The site considered here poses a problem of mixed chemistry. It is built mostly from strands, where hydrophobic side chains lie beside arginines and aspartates, so a binder has to cover nonpolar surface while accommodating charges and backbone polar groups. The target is a membrane-fusion protein involved in transport, from Legionella cincinnatiensis, possibly just one domain of it, and the binder is a 121-residue nanobody.

Target sequence: MESCCLGYTEVWFTLDIPPKTVMLPVNTLLFRAQGLQVASLDKDDKVVLKSITVRRDFGSKLEIATGVLPGDRIILNPSDGITNGETVRVVS

Starting nanobody: QVQLVESGGGLVQAGGSLRLSCAASGRTDDIFIGGWFRQAPGKEREFVAVVLWGGGGTDYAHSVKGRFTISRDNAKNTVYLQMNSLKPEDTAVYYCAVALYYSEYPGYFYWGQGTQVTVSS

Structure prediction before any mutation:
């Protein structure tokens, strides 16, 4: 692609199915001084950083206690510098 | 509640090495993640490195990748940061941080008091 994009971004789709838990891959986490975050996308493919808490670690995936809702799209392998309001190009 | 004690800071010449230690005590069974942040004078506290307590995965800030290595000693509930090829830009107070599984405050870290690292040119 030309100079306007950072390339393609993969996302994780969260589902609200029984059991009623939100599971995320460990490579969605951002480590910020404000706490643990994930980078979600709004309907316009813009980044929304969300603070989370983890209930349990199942190895490759984490059971999320708070901060992520069913239907959220969460960026995989987010860049260190990712910030609110960035537009990304989704590859699903 | 968790108490964190950092050690190993000091003065070192550029290109040198230091190893920081962070010993955790208290509710150590609930620790999910351990890591290091740093704060230079006049700057905001920034992420340096983390290790997941259960799975052992690690991640690093871009500015330290390849030079710093985070590790954990399961028997001692201690997190280490091996810092090699130090630069004057690495001068900061280094803070140990842990997050526990589930709390009523999303994403909250427990912090140590910090240890000074000074890298002279």

Every structure and binding effect described here is predicted by computation, and none is measured. Residues are numbered sequentially along each chain, without an antibody numbering scheme. Each design is built on, and compared with, the best one so far, called the incumbent.

## Design 1: position 101

Changing tyrosine 101 to phenylalanine, in the binder's CDR3, leaves computed binding about level. Both rings lie against the target's Val54, Arg55, Arg56 and Asp57, which suggests that the hydroxyl adds little. The starting design remains the incumbent.

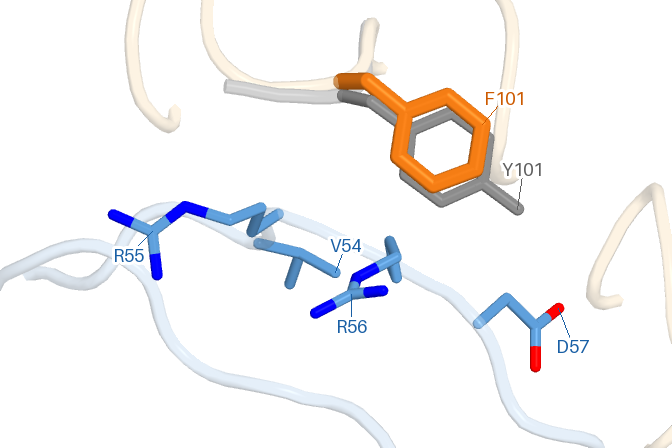
Tyrosine 101 to phenylalanine beside target Val54, Arg55, Arg56 and Asp57, with the old side chain gray, the new one orange and target residues blue. The close-ups each come from a single predicted structure, whose polar contacts are dashed; only those that persist from model to model count as bonds in the text.

## Design 2: position 109

The CDR3 substitution phenylalanine 109 to glutamine is predicted to be tolerated, without gain. The ring rests on the target's Gly35 and Leu36, whereas glutamine finds no lasting partner, and binder Phe37 also loses target Arg32. New contacts may compensate: binder Leu52 meets target Phe31, Tyr102 meets Arg55, and the Gly54 backbone hydrogen-bonds to Asp57. The incumbent stays.

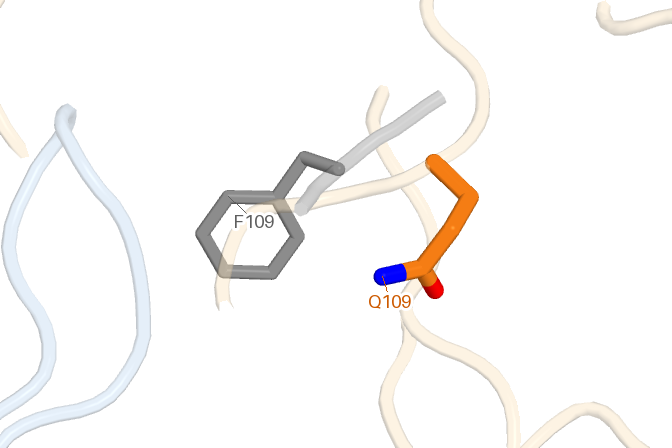
Phenylalanine 109 to glutamine, with the old binder laid onto the new pose and no target residue near enough to draw.

## Design 3: positions 103 and 109

Serine 103 to phenylalanine and phenylalanine 109 to tyrosine, both in CDR3, are together about equal to the incumbent by the score. Ser103 only grazes target Thr53, and its replacement makes no stable contact. Tyr109 keeps target Gly35, exchanges Leu36 for Ala33 and hydrogen-bonds to the Arg32 backbone. The extra bond brings no net benefit in this pairing, and neither substitution is kept.

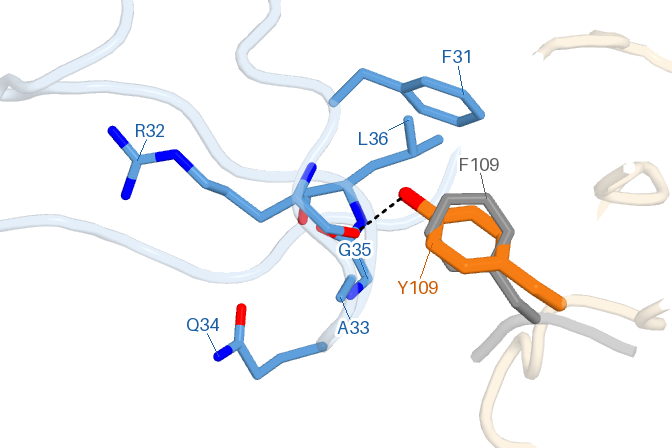
Phenylalanine 109 to tyrosine, with the target stretch from Phe31 to Leu36.

## Design 4: positions 32 and 50

Phenylalanine 32 to arginine in CDR1, with valine 50 to leucine in CDR2, is predicted to impair binding severely. In the incumbent, Phe32 sits among the target's Leu36, Val54, Asp57 and Leu62, while Val50 touches target Phe31. The variant cannot be placed reliably. A charge among nonpolar residues and crowding at Phe31 are both possible causes, and the pair is discarded.

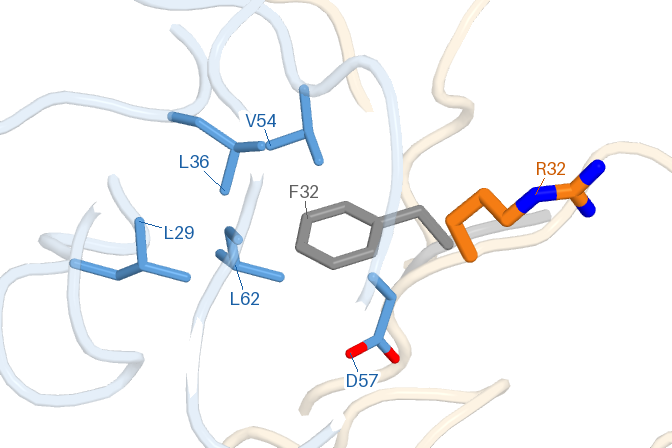
Phenylalanine 32 to arginine, with target Leu29, Leu36, Val54, Asp57 and Leu62.

## Design 5: position 101

With tyrosine 101 to histidine, computed binding goes down. The smaller, more polar ring only brushes target Val54 and Arg55, where tyrosine covers the stretch through Asp57. Binder Phe32 also loses target Asp57 and Leu62, although the binder's Gly54 backbone gains a hydrogen bond to Asp57. Aromaticity alone seems insufficient here, and tyrosine stays.

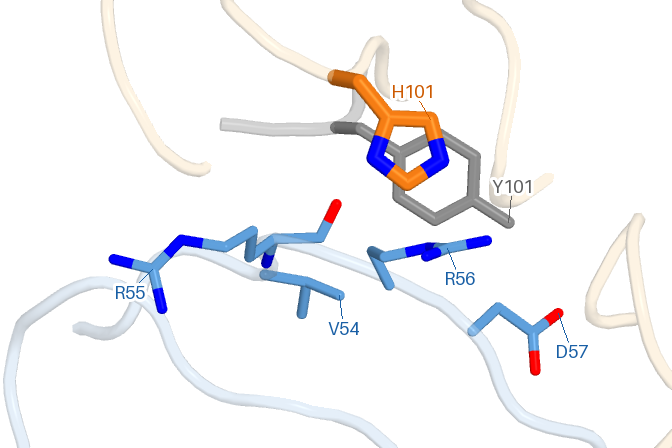
Tyrosine 101 to histidine, with target Val54, Arg55, Arg56 and Asp57.

## Design 6: positions 32 and 109

Combining phenylalanine 32 to lysine with phenylalanine 109 to tyrosine is expected to reduce affinity. No dependable model of the complex emerges, and the pair is dropped. Since Tyr109 is tolerated in design 3, suspicion falls on lysine, which would put a charge where the ring meets the target's leucines and valine. This design does not isolate that effect.

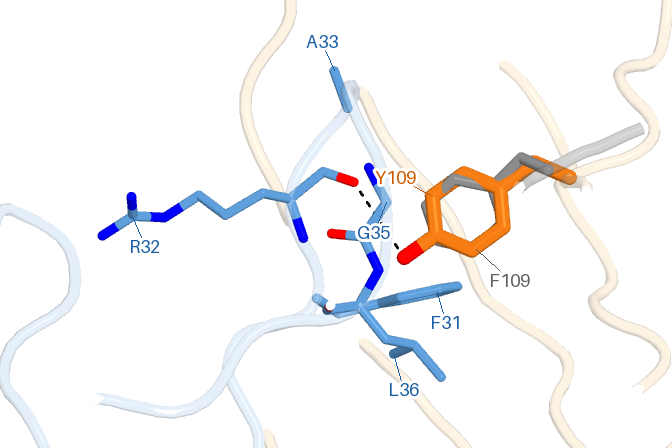
Phenylalanine 109 to tyrosine, with target Phe31, Arg32, Ala33, Gly35 and Leu36.

## Design 7: position 32

On its own, phenylalanine 32 to aspartate is predicted to be highly damaging. The binding geometry becomes uncertain, but the loss belongs to this substitution alone. A short carboxylate probably cannot replace the ring against target Leu36, Val54 and Leu62, and it may also repel Asp57. Phe32 is retained.

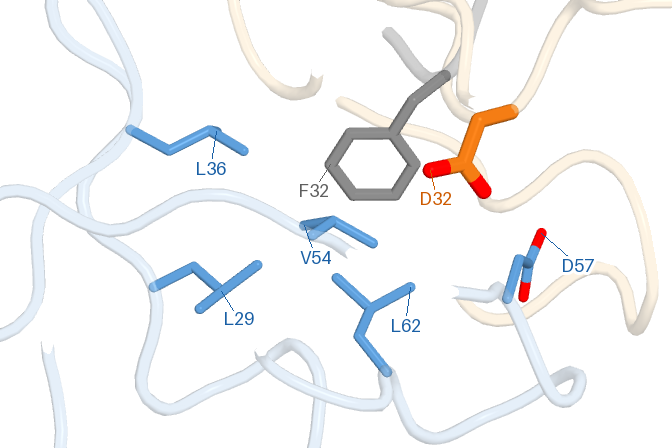
Phenylalanine 32 to aspartate, with target Leu29, Leu36, Val54, Asp57 and Leu62.

## Design 8: positions 32 and 102

A design carrying phenylalanine 32 to leucine and, in CDR3, tyrosine 102 to aspartate is inferior by the score. Its position on the target is unresolved. Tyr102 has no consistent contact to lose, so leucine may be filling the ring's place poorly, though the added charge could also matter. Neither goes forward.

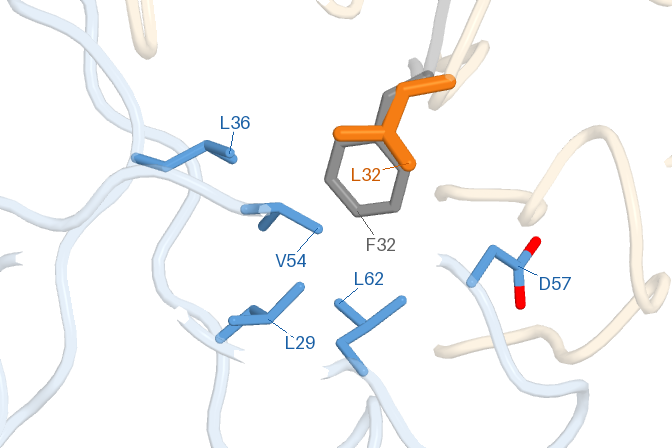
Phenylalanine 32 to leucine, with target Leu29, Leu36, Val54, Asp57 and Leu62.

## Design 9: position 101

Computed binding drops sharply with tyrosine 101 to aspartate. The target's Arg55 and Arg56 might seem to invite an acid, yet no trustworthy arrangement is found. The likely need is for nonpolar surface against Val54 and the hydrocarbon parts of the arginines, and target Asp57 could oppose another negative charge. The incumbent stands.

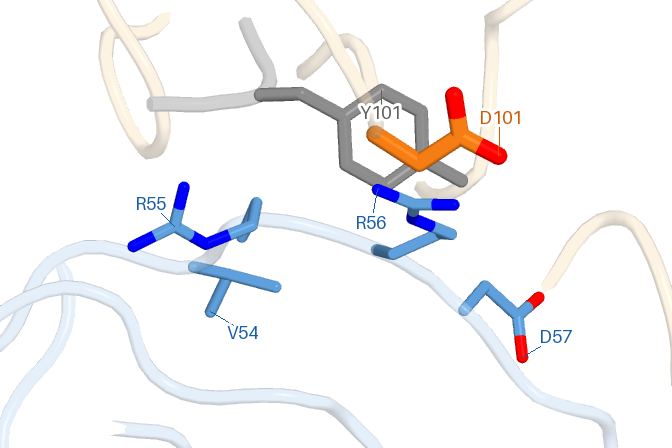
Tyrosine 101 to aspartate, with target Val54, Arg55, Arg56 and Asp57.

## Design 10: positions 54 and 107

Glycine 54 to tyrosine in CDR2, together with glycine 107 to leucine in CDR3, is expected to reduce affinity greatly. The binder's Gly54 just reaches target Asp57, while Gly107 forms backbone hydrogen bonds with the backbones of target Leu36 and Ile52. The variant has no credible docked structure. Either new side chain could obstruct a close approach, and both are rejected.

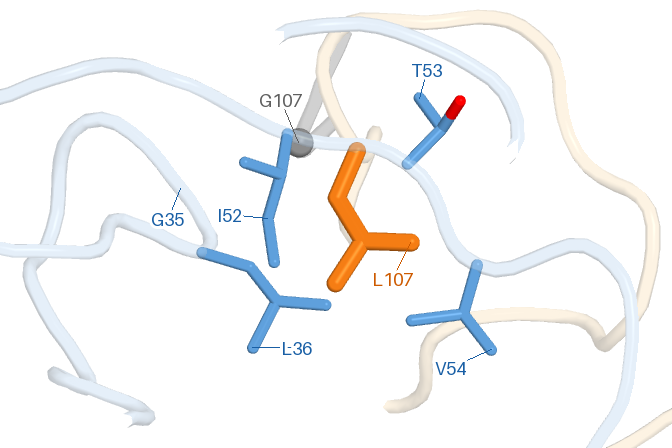
Glycine 107 to leucine, laid onto the earlier design's pose, with target Gly35, Leu36, Ile52, Thr53 and Val54.

## Design 11: positions 101 and 109

Pairing tyrosine 101 to tryptophan with phenylalanine 109 to glutamine is predicted to impair binding. Tryptophan retains only target Arg56, and glutamine again lacks a partner. Binder Tyr102 and Tyr108 pick up target Arg55 and Gly35 respectively, while Phe37 loses Arg32. Because Gln109 alone is neutral, the likelier cause is an indole too bulky to settle against Val54. The pair is not kept.

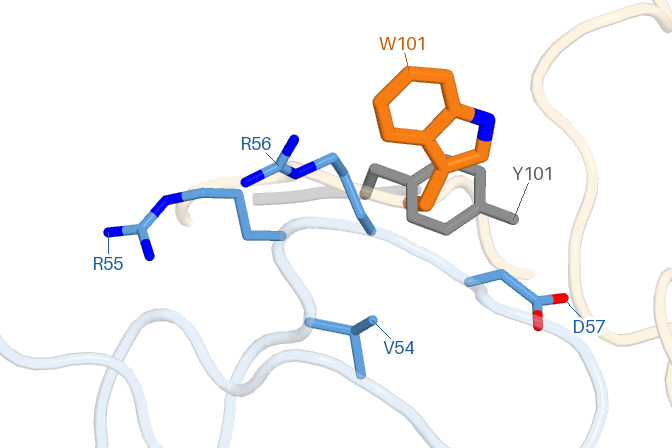
Tyrosine 101 to tryptophan, with target Val54, Arg55, Arg56 and Asp57.

## Design 12: position 52

The CDR2 substitution leucine 52 to methionine is expected to enhance affinity. Leucine touches target Val26, and methionine keeps that contact while extending to Leu29. Its longer, flexible chain appears to cover more of this hydrophobic loop. The Met52 design becomes the incumbent.

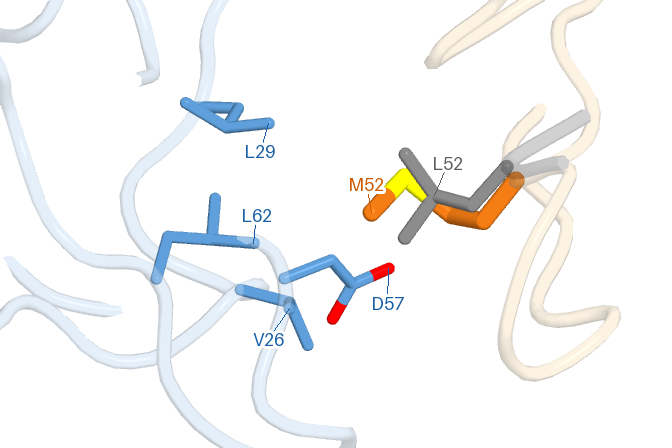
Leucine 52 to methionine, with target Val26, Leu29, Asp57 and Leu62.

## Design 13: positions 32 and 59

Phenylalanine 32 to isoleucine plus aspartate 59 to glycine, in CDR2, is far inferior by the score. In the new incumbent, Phe32 reaches target Leu29 as well as its earlier partners, and Asp59 skims target Phe31. The variant's contacts cannot be assigned reliably. A branched chain may not fill the ring's space, but glycine could also loosen CDR2, and both are set aside.

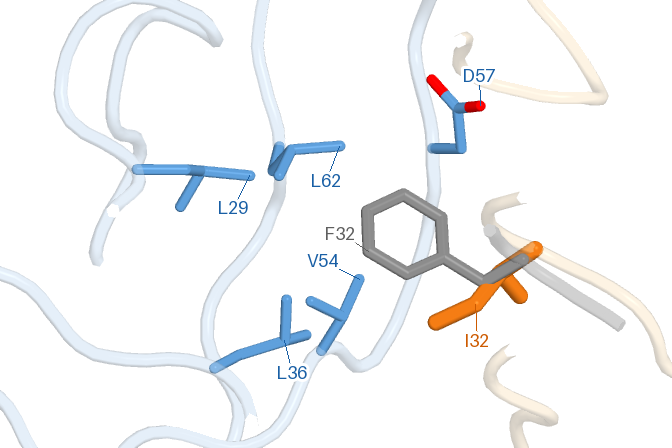
Phenylalanine 32 to isoleucine, with target Leu29, Leu36, Val54, Asp57 and Leu62.

## Design 14: positions 32 and 99

When phenylalanine 32 to tryptophan accompanies alanine 99 to arginine in CDR3, computed binding falls steeply. The model settles on no convincing complex. Tryptophan may overfill the space between target Leu36, Val54 and Leu62, or arginine may intrude where the small Ala99 makes no regular contact. The incumbent is unchanged.

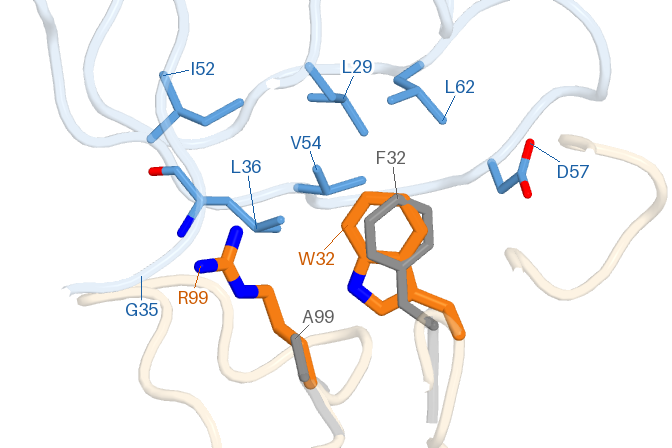
Phenylalanine 32 to tryptophan and alanine 99 to arginine, laid onto the earlier design's pose, with target residues including Leu36, Val54 and Leu62.

## Design 15: position 107

Glycine 107 to threonine is predicted to be damaging. In this incumbent, glycine only lightly touches target Gly35, Leu36 and Thr53. Threonine adds faint contacts with Gln34 and Ile52 but packs firmly nowhere, and the binder's framework Phe37 loses target Ala33. The side chain may shift how the binder sits, and glycine stays.

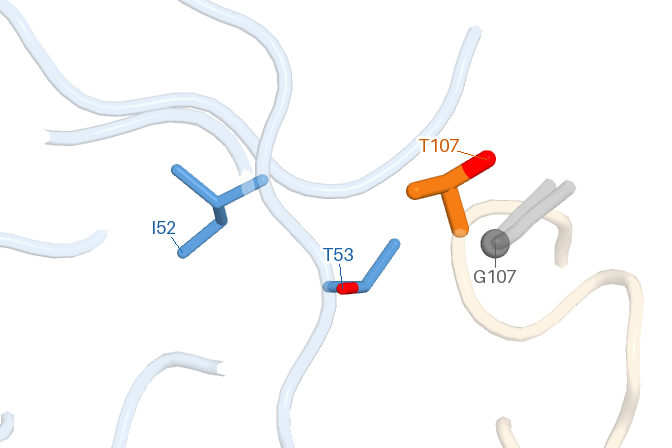
Glycine 107 to threonine, with target Ile52 and Thr53.

## Design 16: positions 101 and 105

Tyrosine 101 to leucine and tyrosine 105 to isoleucine, both in CDR3, are predicted to improve binding greatly. Leu101 keeps target Val54 and Arg56 while giving up Arg55 and Asp57. Ile105 brushes target Thr53, where tyrosine has no persistent contact, and the binder's Ser103 backbone gains a hydrogen bond to Thr53. Smaller nonpolar residues may let the loop lie closer to the strand, though neither can be credited separately. Both enter the incumbent.

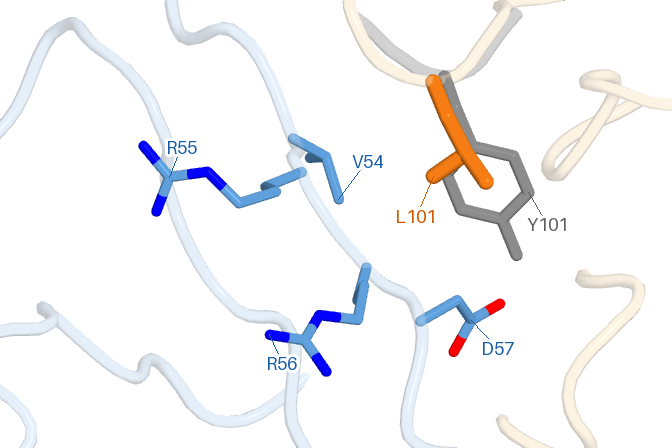
Tyrosine 101 to leucine, with target Val54, Arg55, Arg56 and Asp57.

## Design 17: positions 102 and 109

Tyrosine 102 to asparagine with phenylalanine 109 to leucine is superior by the score. Tyr102 by now has a backbone-to-backbone hydrogen bond with target Val54 and rests on Arg55. Asparagine preserves both and adds a hydrogen bond to the Arg55 backbone. Leu109 keeps target Gly35 and trades Leu36 for Phe31, while binder Ile33 also loses Leu36. The added bond or the repacking could explain the gain, and both substitutions are carried forward.

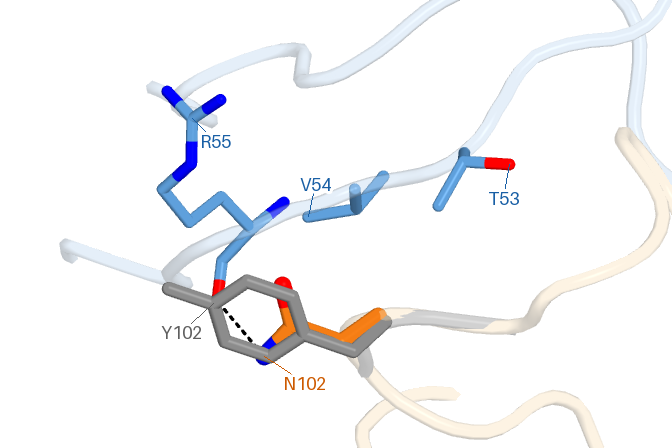
Tyrosine 102 to asparagine, with target Thr53, Val54 and Arg55.

## Design 18: position 107

Computed binding goes down heavily with glycine 107 to phenylalanine. The incumbent's glycine bonds to the backbones of target Leu36 and Ile52, and the ring replaces those bonds with packing on Ser51, Ile52 and Thr53. Binder Ile33 and Ala99 gain target Leu36, but Arg45 loses Ala33, Pro106 loses Ser51, and the Ser103 bond to Thr53 disappears. The ring seems to wedge the loop out of register, so it is rejected.

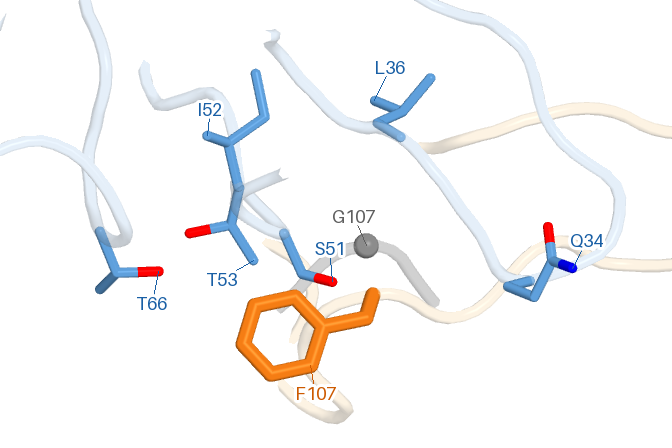
Glycine 107 to phenylalanine, with target Gln34, Leu36, Ser51, Ile52, Thr53 and Thr66.

## The resulting nanobody

Design 17 is the best overall, with Met52, Leu101, Asn102, Ile105 and Leu109. It is far superior to the start by the score, and its interface is modelled with confidence.

Final sequence: QVQLVESGGGLVQAGGSLRLSCAASGRTDDIFIGGWFRQAPGKEREFVAVVMWGGGGTDYAHSVKGRFTISRDNAKNTVYLQMNSLKPEDTAVYYCAVALLNSEIPGYLYWGQGTQVTVSS

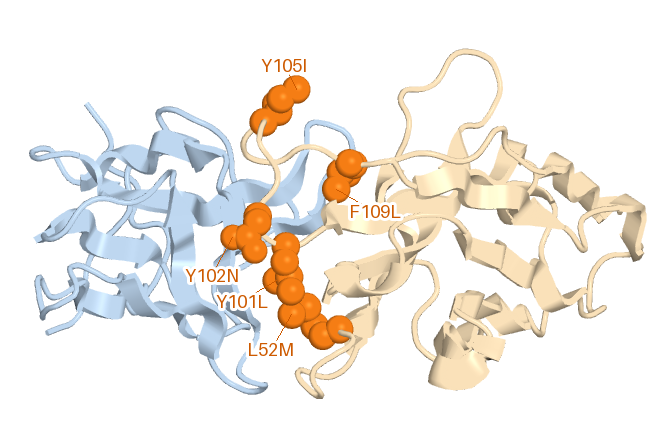
The final complex, with the target pale blue, the binder pale orange and side chains that differ from the start as orange spheres.

## What the target asks of a binder

The predictions favor hydrophobic packing combined with close backbone contact. Binder Phe32 should stay against target Leu36 and Val54: every design replacing it fares worse, although only aspartate is tested alone. Binder Ile33, Phe37, Phe47, Val50 and Leu109 gather around target Phe31, and a long, flexible nonpolar chain at binder position 52 reaches target Val26, Leu29 and Leu62.

Along the target strand from Ser51 to Arg56, the models prefer a moderately sized hydrophobic residue at binder position 101, with leucine, paired with Ile105, faring best. Asn102 and Ser103 supply hydrogen bonds to this strand, and position 107 does best as glycine, whose backbone bonds to target Leu36 and Ile52. Position 109 is more permissive.

The predictions argue against charge at position 32, against aspartate, histidine and probably tryptophan at 101, and against adding a side chain at 107, even one that makes new contacts.